User: The target is a DinB family protein from an unclassified Bacillus.

Target sequence: MENVIDGINRWIGFIPEEFNQMTEKELNHRPLTHKWSKKEILGHLCDSAVNNMNRFIKIQYEEQPYVIQSYNQDQWVLIQKYQDRPLDEVINLFCTLNKQIINIIANTPNDKLSNLCDIGNNQQQSLE

Starting binder sequence: GRLSAREQIRRIAASMVLGIVIISARFDGNLDREEVEEIIKEFSPFLSEEQKRAVREYIEELFQ

Predicted starting complex, target first:
């Protein structure tokens, strides 16, 4: 667990540096009508963090095997309207959610780490 | 597939880290292919074979 916690801690700090160097025009530009802008991609990382936080909590208490559910990431980004939010708000949300994920993982007891999970049939987690 | 919570947390967390790294490399340009490959190597033991394949496809697209 330490390796993944250290990885999250190490890399979440680079996001503010990189995004704060961009103009609002760059942040909001969609390279194609069906592709997310850079700000929407950051927003998707927030949505992903919310859903992963939910998963990391539920695997500790739900009846085993806990069946991990996918979510509709396109609908989440659409509904969240990240294009309309100030960048600093999205960055703060990203950092706060990922720090909370670190806390959840770090506090997970070893006996809960043995709980069984099942990945549903349509559950491939994309890195994008 | 059926996994322990330990294994599933490792997979999801490694995927989260690699997603951040790939986005950083795409937008910043300061990470070259070798640097990205080293980070992937650090976290690839936590990935499924399908995730490794997806990451490889992204890297090939990113550094064409």
């Amino acid at each position: 667990m330490e390796n993944v916690i250290d990885g999250i801690n190490r890399w979440i700090g680079f996001i503010p540096e990189e995004f704060n160097q961009m103009t609002e025009k760059e942040l909001n530009h969609r390279p194609l009508t069906h592709k997310w802008s850079k700000k929407e991609i950051l927003g998707h990382l927030c949505d992903s963090a919310v859903n992963n936080m939910n998963r990391f909590i539920k695997i500790q208490y739900e009846e085993q095997p806990y069946v991990i559910q996918s979510y509709n990431q396109d609908q989440w980004v659409l509904i969240q309207k990240y294009q309309d939010r100030p960048l600093d708000e999205v960055i703060n949300l990203f950092c706060t959610l990922n720090k909370q994920i670190i806390n959840i993982i770090a506090n997970t007891p070893n006996d809960k780490l043995s709980n069984l999970c099942d990945i549903g049939n349509n559950q491939q987690q994309s890195l994008e | 597939g059926r996994l322990s919570a330990r294994e599933q947390i490792r997979r999801i967390a490694a995927s989260m880290v690699l997603g951040i790294v790939i986005i950083s490399a795409r937008f910043d340009g300061n990470l070259d292919r070798e640097e990205v490959e080293e980070i992937i190597k650090e976290f690839s033991p936590f990935l499924s074979e399908e995730q490794k394949r997806a990451v490889r496809e992204y890297i090939e697209e990113l550094f064409q």

All structures and outcomes here are computed predictions, not laboratory measurements.

The first step is F43Y, in the binder's second helix, where F43 rests against target G7. What happens?

Model: The mutation is predicted to boost binding and becomes the running best. Y43 still rests on G7, and binder Q8 now reaches target I59. The contacts do not reveal what the added hydroxyl contributes.

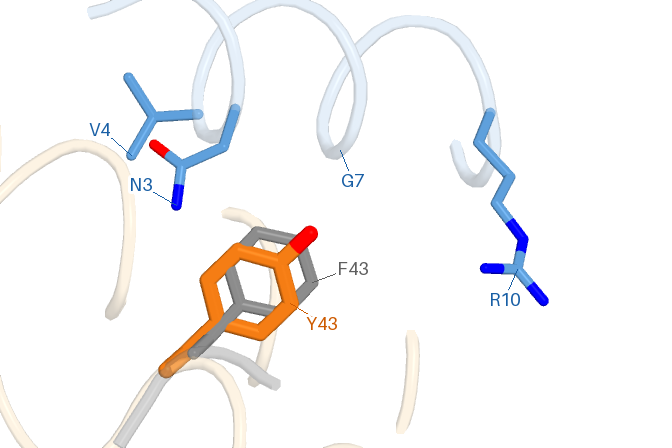
F43Y near target N3, V4, G7 and R10, with the old side chain gray, the new one orange and target residues blue. Throughout, dashed lines are the polar contacts of just the one model drawn; the text goes by what most predictions agree on, which may be fewer bonds.

User: What about R10V, in the first helix? R10 lies against target M1.

Model: The modelled interaction gets much weaker, with no reliable placement for the binder. Valine may be too short to cover M1, and its branching is less favorable in a helix. R10 stays.

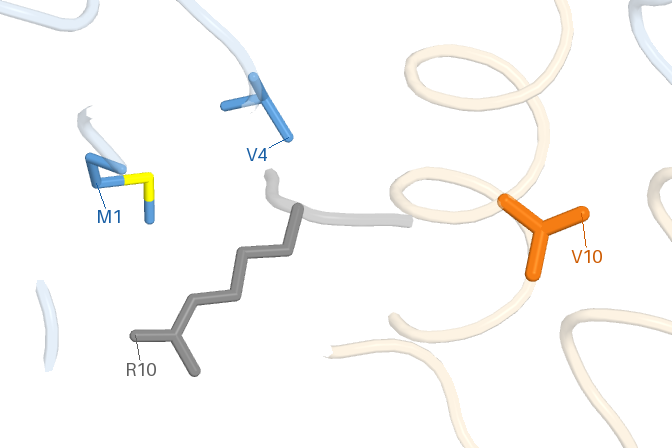
R10V, overlaid on the earlier pose, with target M1 and V4.

User: Next is A5T/I23R/I39K. A5 touches target I59, L113 and N115, with backbone hydrogen bonds to the latter two. I23 contacts target F19, I41, L45 and E128, and I39 contacts target W11.

Model: This is predicted to diminish binding sharply, leaving no trustworthy pose, and is dropped. Putting two positive charges against largely nonpolar surfaces is a plausible cause, though the three effects cannot be separated.

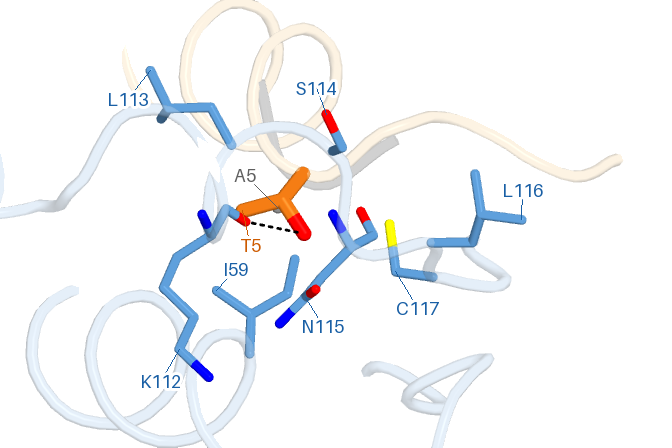
A5T among target I59, L113, N115 and C117.

User: And M16L/F46Y/A54E? M16 meets target N52 and I101, F46 meets target N3 and V4, and A54 has no stable contact.

Model: The modelled interaction gets weaker, so the running best stands. L16 touches target I8 instead, Y46 has no lasting partner, and E54 only grazes target Q125 and S126. Losing the old contacts at 16 and 46 may account for it.

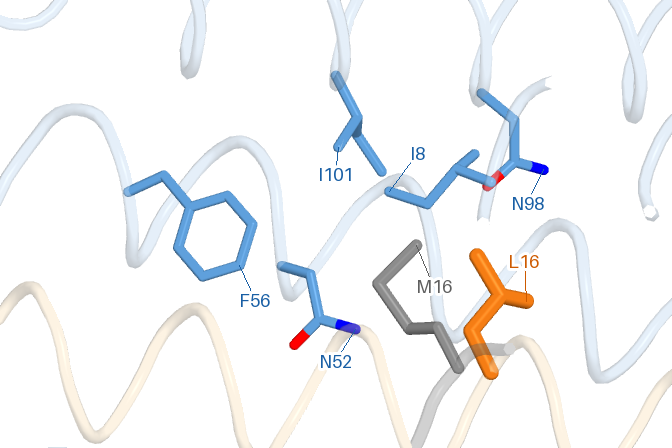
M16L with target I8, N52, F56 and I101.

User: How does G19E fare? G19, in the first helix, just brushes target L127.

Model: It is predicted to boost binding and is carried forward. E19 hydrogen-bonds to target H44 and lies against L45, while binder M16 adds a contact with target F56. Glutamate probably helps by reaching a polar partner and by favoring a helix more than glycine does.

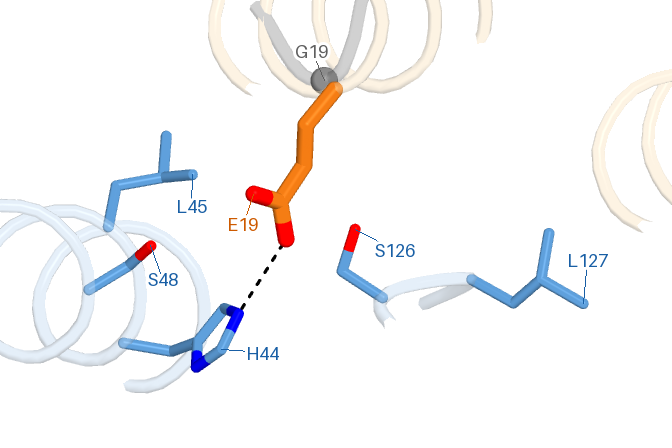
G19E beside target H44, L45, S48 and L127.

User: Now L3I/I9L/I12D/A54V. L3 makes a backbone hydrogen bond with target C117. I9 sits against target M1, F56 and I105, I12 against target N52 and F56, and A54 skims target L127.

Model: The modelled interaction gets far weaker, and the set is discarded. I3 keeps the backbone bond and adds target I119, L9 keeps the same partners, and V54 has none. D12 forms a salt bridge with target R55 but remains against F56. A charge beside that ring may cost more than the bridge returns, although D12 is not tested alone.

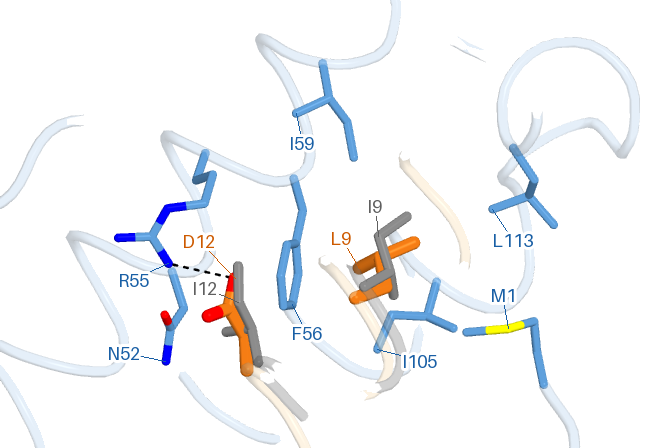
I9L and I12D with target M1, N52, R55, F56 and I105.

User: What of R2Q/Q8E/V17M? R2 contacts target P65 and L116, Q8 contacts target I59, I68 and C117, and V17 fits against target G7, I8 and W11.

Model: Together they are predicted to diminish binding greatly, and no convincing pose emerges. E8 would bring charge to a nonpolar patch, and M17 might crowd the space over G7. None is kept.

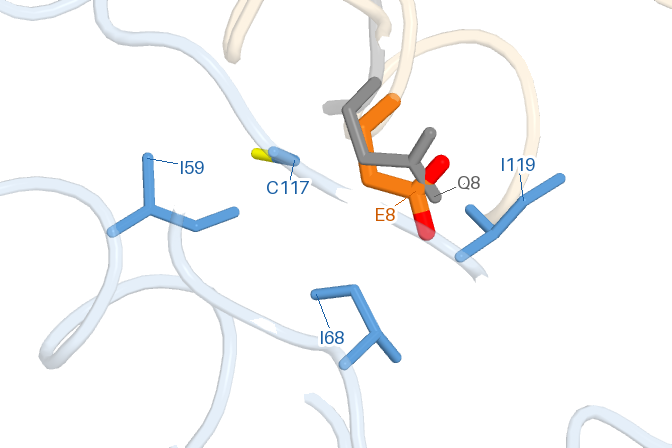
Q8E with target I59, I68, C117 and I119.

User: Then comes S4T/F27W/Y58W. S4 grazes target L113, N115 and C117. F27 nestles against target F19, M22, K38 and I41, and Y58 touches target L127.

Model: The modelled interaction weakens, so the running best holds. T4 still only grazes the target loop, W27 has the same partners as F27, and W58 loses L127. The larger rings seem to gain nothing, but the culprit is unclear.

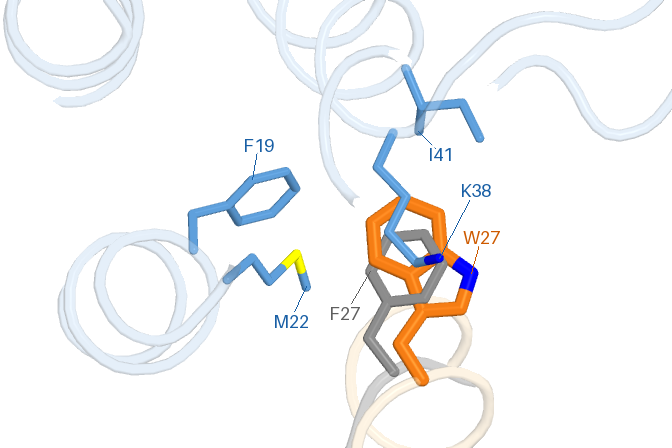
F27W against target F19, M22, K38 and I41.

User: What does A5R/M16Q/I20F/D28S do? A5 still contacts target I59, L113 and N115. M16 touches target N52, F56 and I101, and I20 touches target W11, I15 and F94. D28 sits near the like charge of target E18.

Model: This set is predicted to boost binding and becomes the running best, in a shifted pose. R5 hydrogen-bonds to the backbone of target I59 and E62 and lies along Q60 and Q64. Q16 hydrogen-bonds to target N52 and N98, F20 adds target L45 and N98, and S28 trades repulsion for a hydrogen bond with E18.

Binder Q8 also bonds to target Q64, while the backbone bonds to target L113, N115 and C117 disappear. Better polar pairing and fuller packing probably outweigh that loss, though no single mutation can be credited.

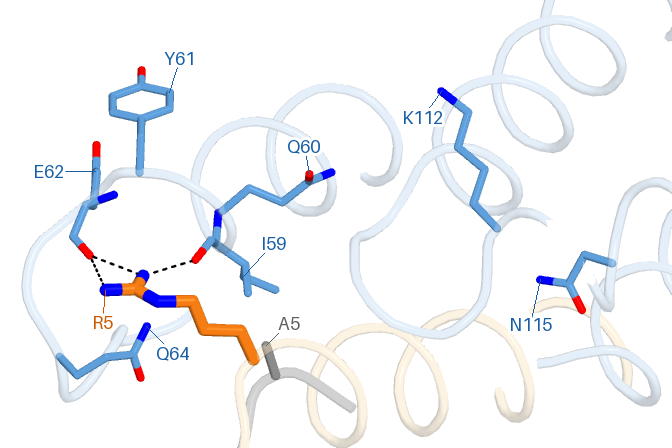
A5R with target I59, Q60, E62 and Q64.

User: And I12V/V17I/N30K? I12 now touches target F56 and I68, V17 touches target G7 and I8, and N30 has no regular partner.

Model: Predicted binding is essentially unchanged, so these are not adopted. V12 swaps I68 for target N52, I17 adds target V4, and K30 hydrogen-bonds to target Q21. A few contacts fade elsewhere, perhaps cancelling the gains.

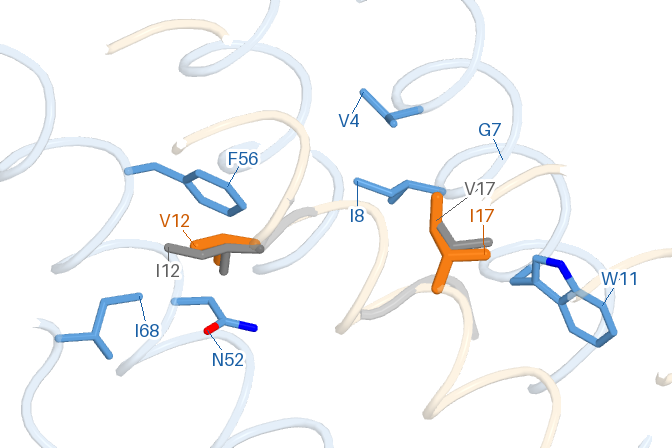
I12V and V17I with target V4, G7, I8, N52, F56 and I68.

User: Next is F20H/I23F/S24Q/Y43N. F20 contacts target W11, I15, L45, F94 and N98, and I23 contacts target I41 and L45. S24 touches target W11 and hydrogen-bonds to E18. Y43 now covers target N3 and V4, bonding to the N3 backbone.

Model: The modelled interaction gets much weaker, without a dependable pose, and all four are rejected. Smaller, more polar residues at 20 and 43 probably sacrifice packing, while larger ones at 23 and 24 may not fit.

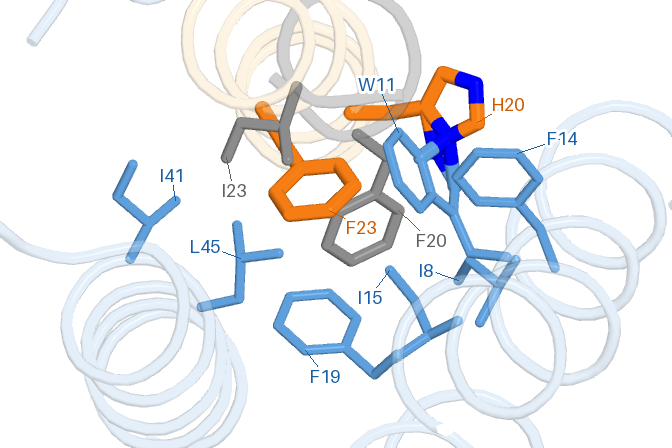
F20H and I23F with target W11, I15, F19, I41 and L45.

User: How about Q8L/E50D/Q51V? Q8 touches target I59 and hydrogen-bonds to Q64. E50 and Q51, in the third helix, have no steady contacts.

Model: These are predicted to diminish binding and are left behind. The pose moves, and L8 keeps I59 but cannot make the bond to Q64. That loss may matter, as may the lower helix preference of D50 and V51, which still lack partners.

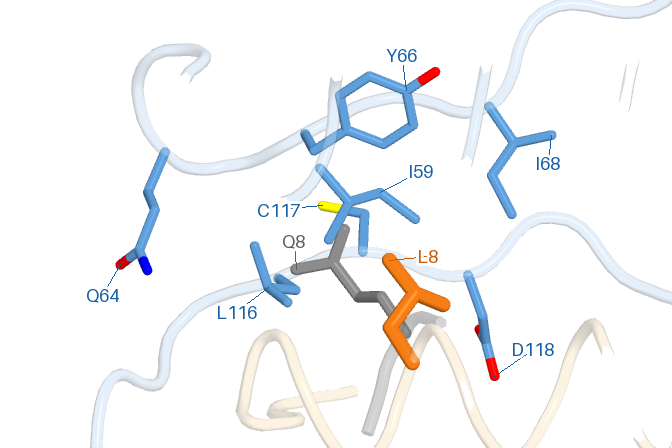
Q8L near target I59, Q64, Y66 and I68.

User: What about G1S, at the binder's tip, where G1 no longer has a stable contact?

Model: The modelled interaction stays about the same, probably because S1 also finds no partner. G1 remains.

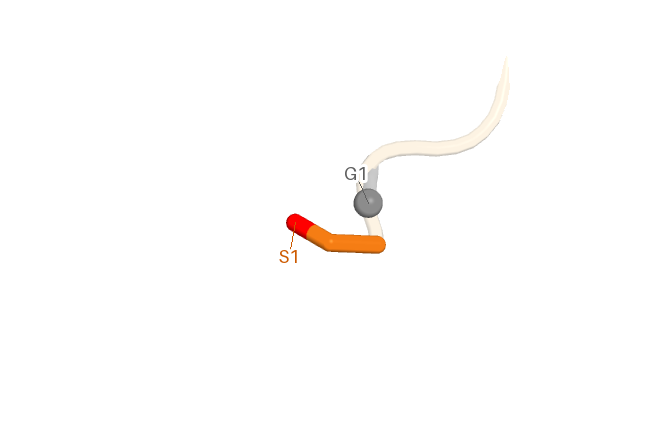
G1S, with no target residue close enough to draw.

User: And E19L? E19 hydrogen-bonds to target H44 and lies against L45.

Model: Leucine is predicted to diminish binding, so E19 stays. L19 keeps L45 but loses the bond to H44, suggesting that nonpolar contact alone does not replace glutamate here.

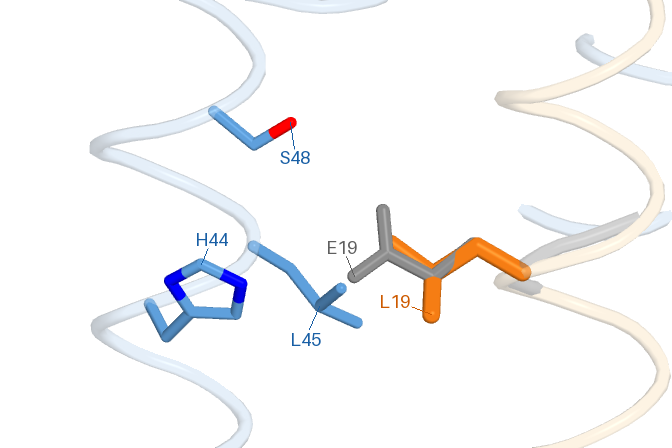
E19L with target H44, L45 and S48.

User: What happens with F20Y, where F20 sits among target W11, I15, L45, F94 and N98?

Model: Predicted binding hardly changes, and F20 is retained. Y20 keeps all those contacts and adds a hydrogen bond to N98, which may only repay the cost of taking its hydroxyl out of water.

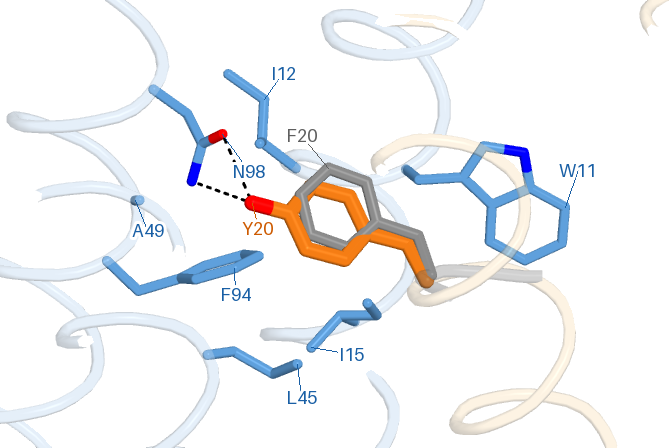
F20Y among target W11, I15, L45, F94 and N98.

User: Now S4T/F46Y/Y58R. F46 touches target N3, while S4 and Y58 currently have no lasting contacts.

Model: The modelled interaction gets stronger, making this the running best. Y46 hydrogen-bonds to N3 and also reaches target V4, T4 skims target D111, and R58 has no partner. Binder E19 loses its bond to target H44 and most of its contact with L45.

Y46 offers the most visible explanation, but it is not isolated. Both F46Y and S4T appeared earlier in sets predicted to diminish binding, so their value may depend on the pose and accompanying mutations.

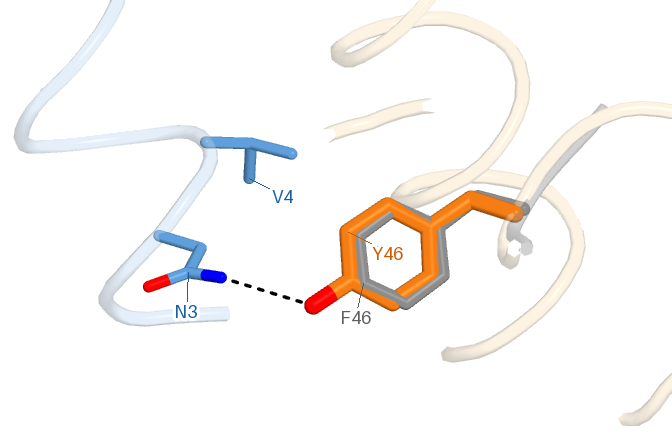
F46Y beside target N3 and V4.

User: What of F20D/V21F/I23H? F20 contacts target W11, I15, L45 and F94, V21 touches target W11, and I23 touches target I41 and L45.

Model: They are predicted to diminish binding severely, with no credible pose, and are dropped. D20 and H23 would put polar groups on a hydrophobic surface, and F21 may crowd W11.

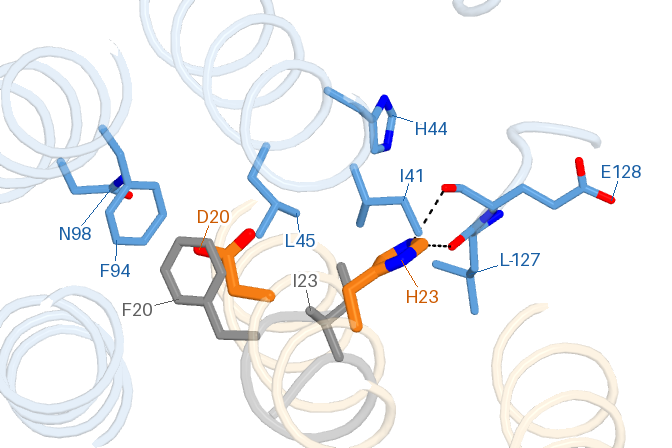
F20D and I23H with target I41, H44, L45 and F94.

User: And E19V, given that E19 now only brushes target L45?

Model: The modelled interaction gets weaker, so E19 is kept. V19 touches target Q125 in a shifted pose, and binder R5 and Q8 both lose target Q64. Since the H44 bond was already absent, it cannot fully explain the preference for glutamate. Valine's poorer fit in a helix may contribute.

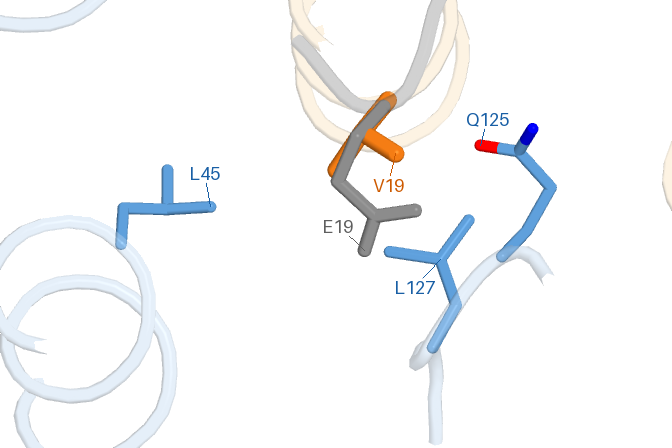
E19V with target L45, Q125 and L127.

User: Which design is best overall?

Model: It is the one carrying S4T/A5R/M16Q/G19E/I20F/D28S/F43Y/F46Y/Y58R. It is predicted to bind far more strongly than the start, and its modelled interface is confident.

Final binder sequence: GRLTRREQIRRIAASQVLEFVIISARFSGNLDREEVEEIIKEYSPYLSEEQKRAVRERIEELFQ

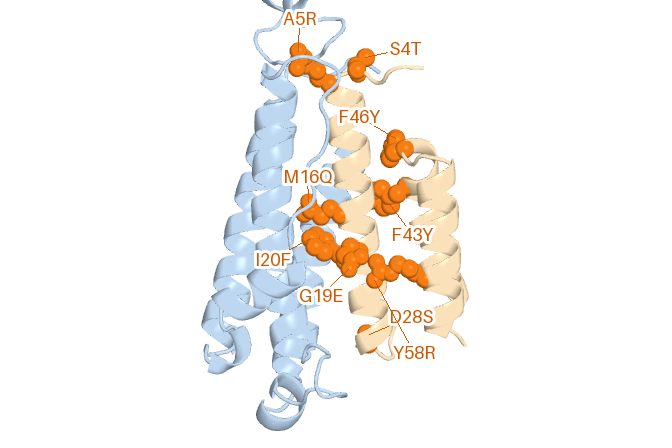
The final complex, with the target pale blue, the binder pale orange and side chains that differ from the start as orange spheres.

User: What does this target want from a binder?

Model: The predictions favor a first helix with a hydrophobic face. That means aliphatic residues at binder 9 and 12 against target F56, at 17 over target G7 and I8, and at 23 against target I41 and L45. It also means phenylalanine or tyrosine at 20, among target W11, I15 and F94, and phenylalanine at 27, by target F19 and M22.

Around that face they favor matched polar groups: binder R5 and Q8 toward the target's I59 to Q64 stretch, Q16 toward target N52 and N98, and serines at 24 and 28 by target E18. Tyrosines at 43 and 46 cover target N3 and V4. Single mutations support R10, E19 and Y43 directly, while most other preferences are inferred from combined changes.

The predictions disfavor valine at 10, leucine or valine at 19, and sets that put charged or polar residues at 12, 20 or 23, even when a new salt bridge forms.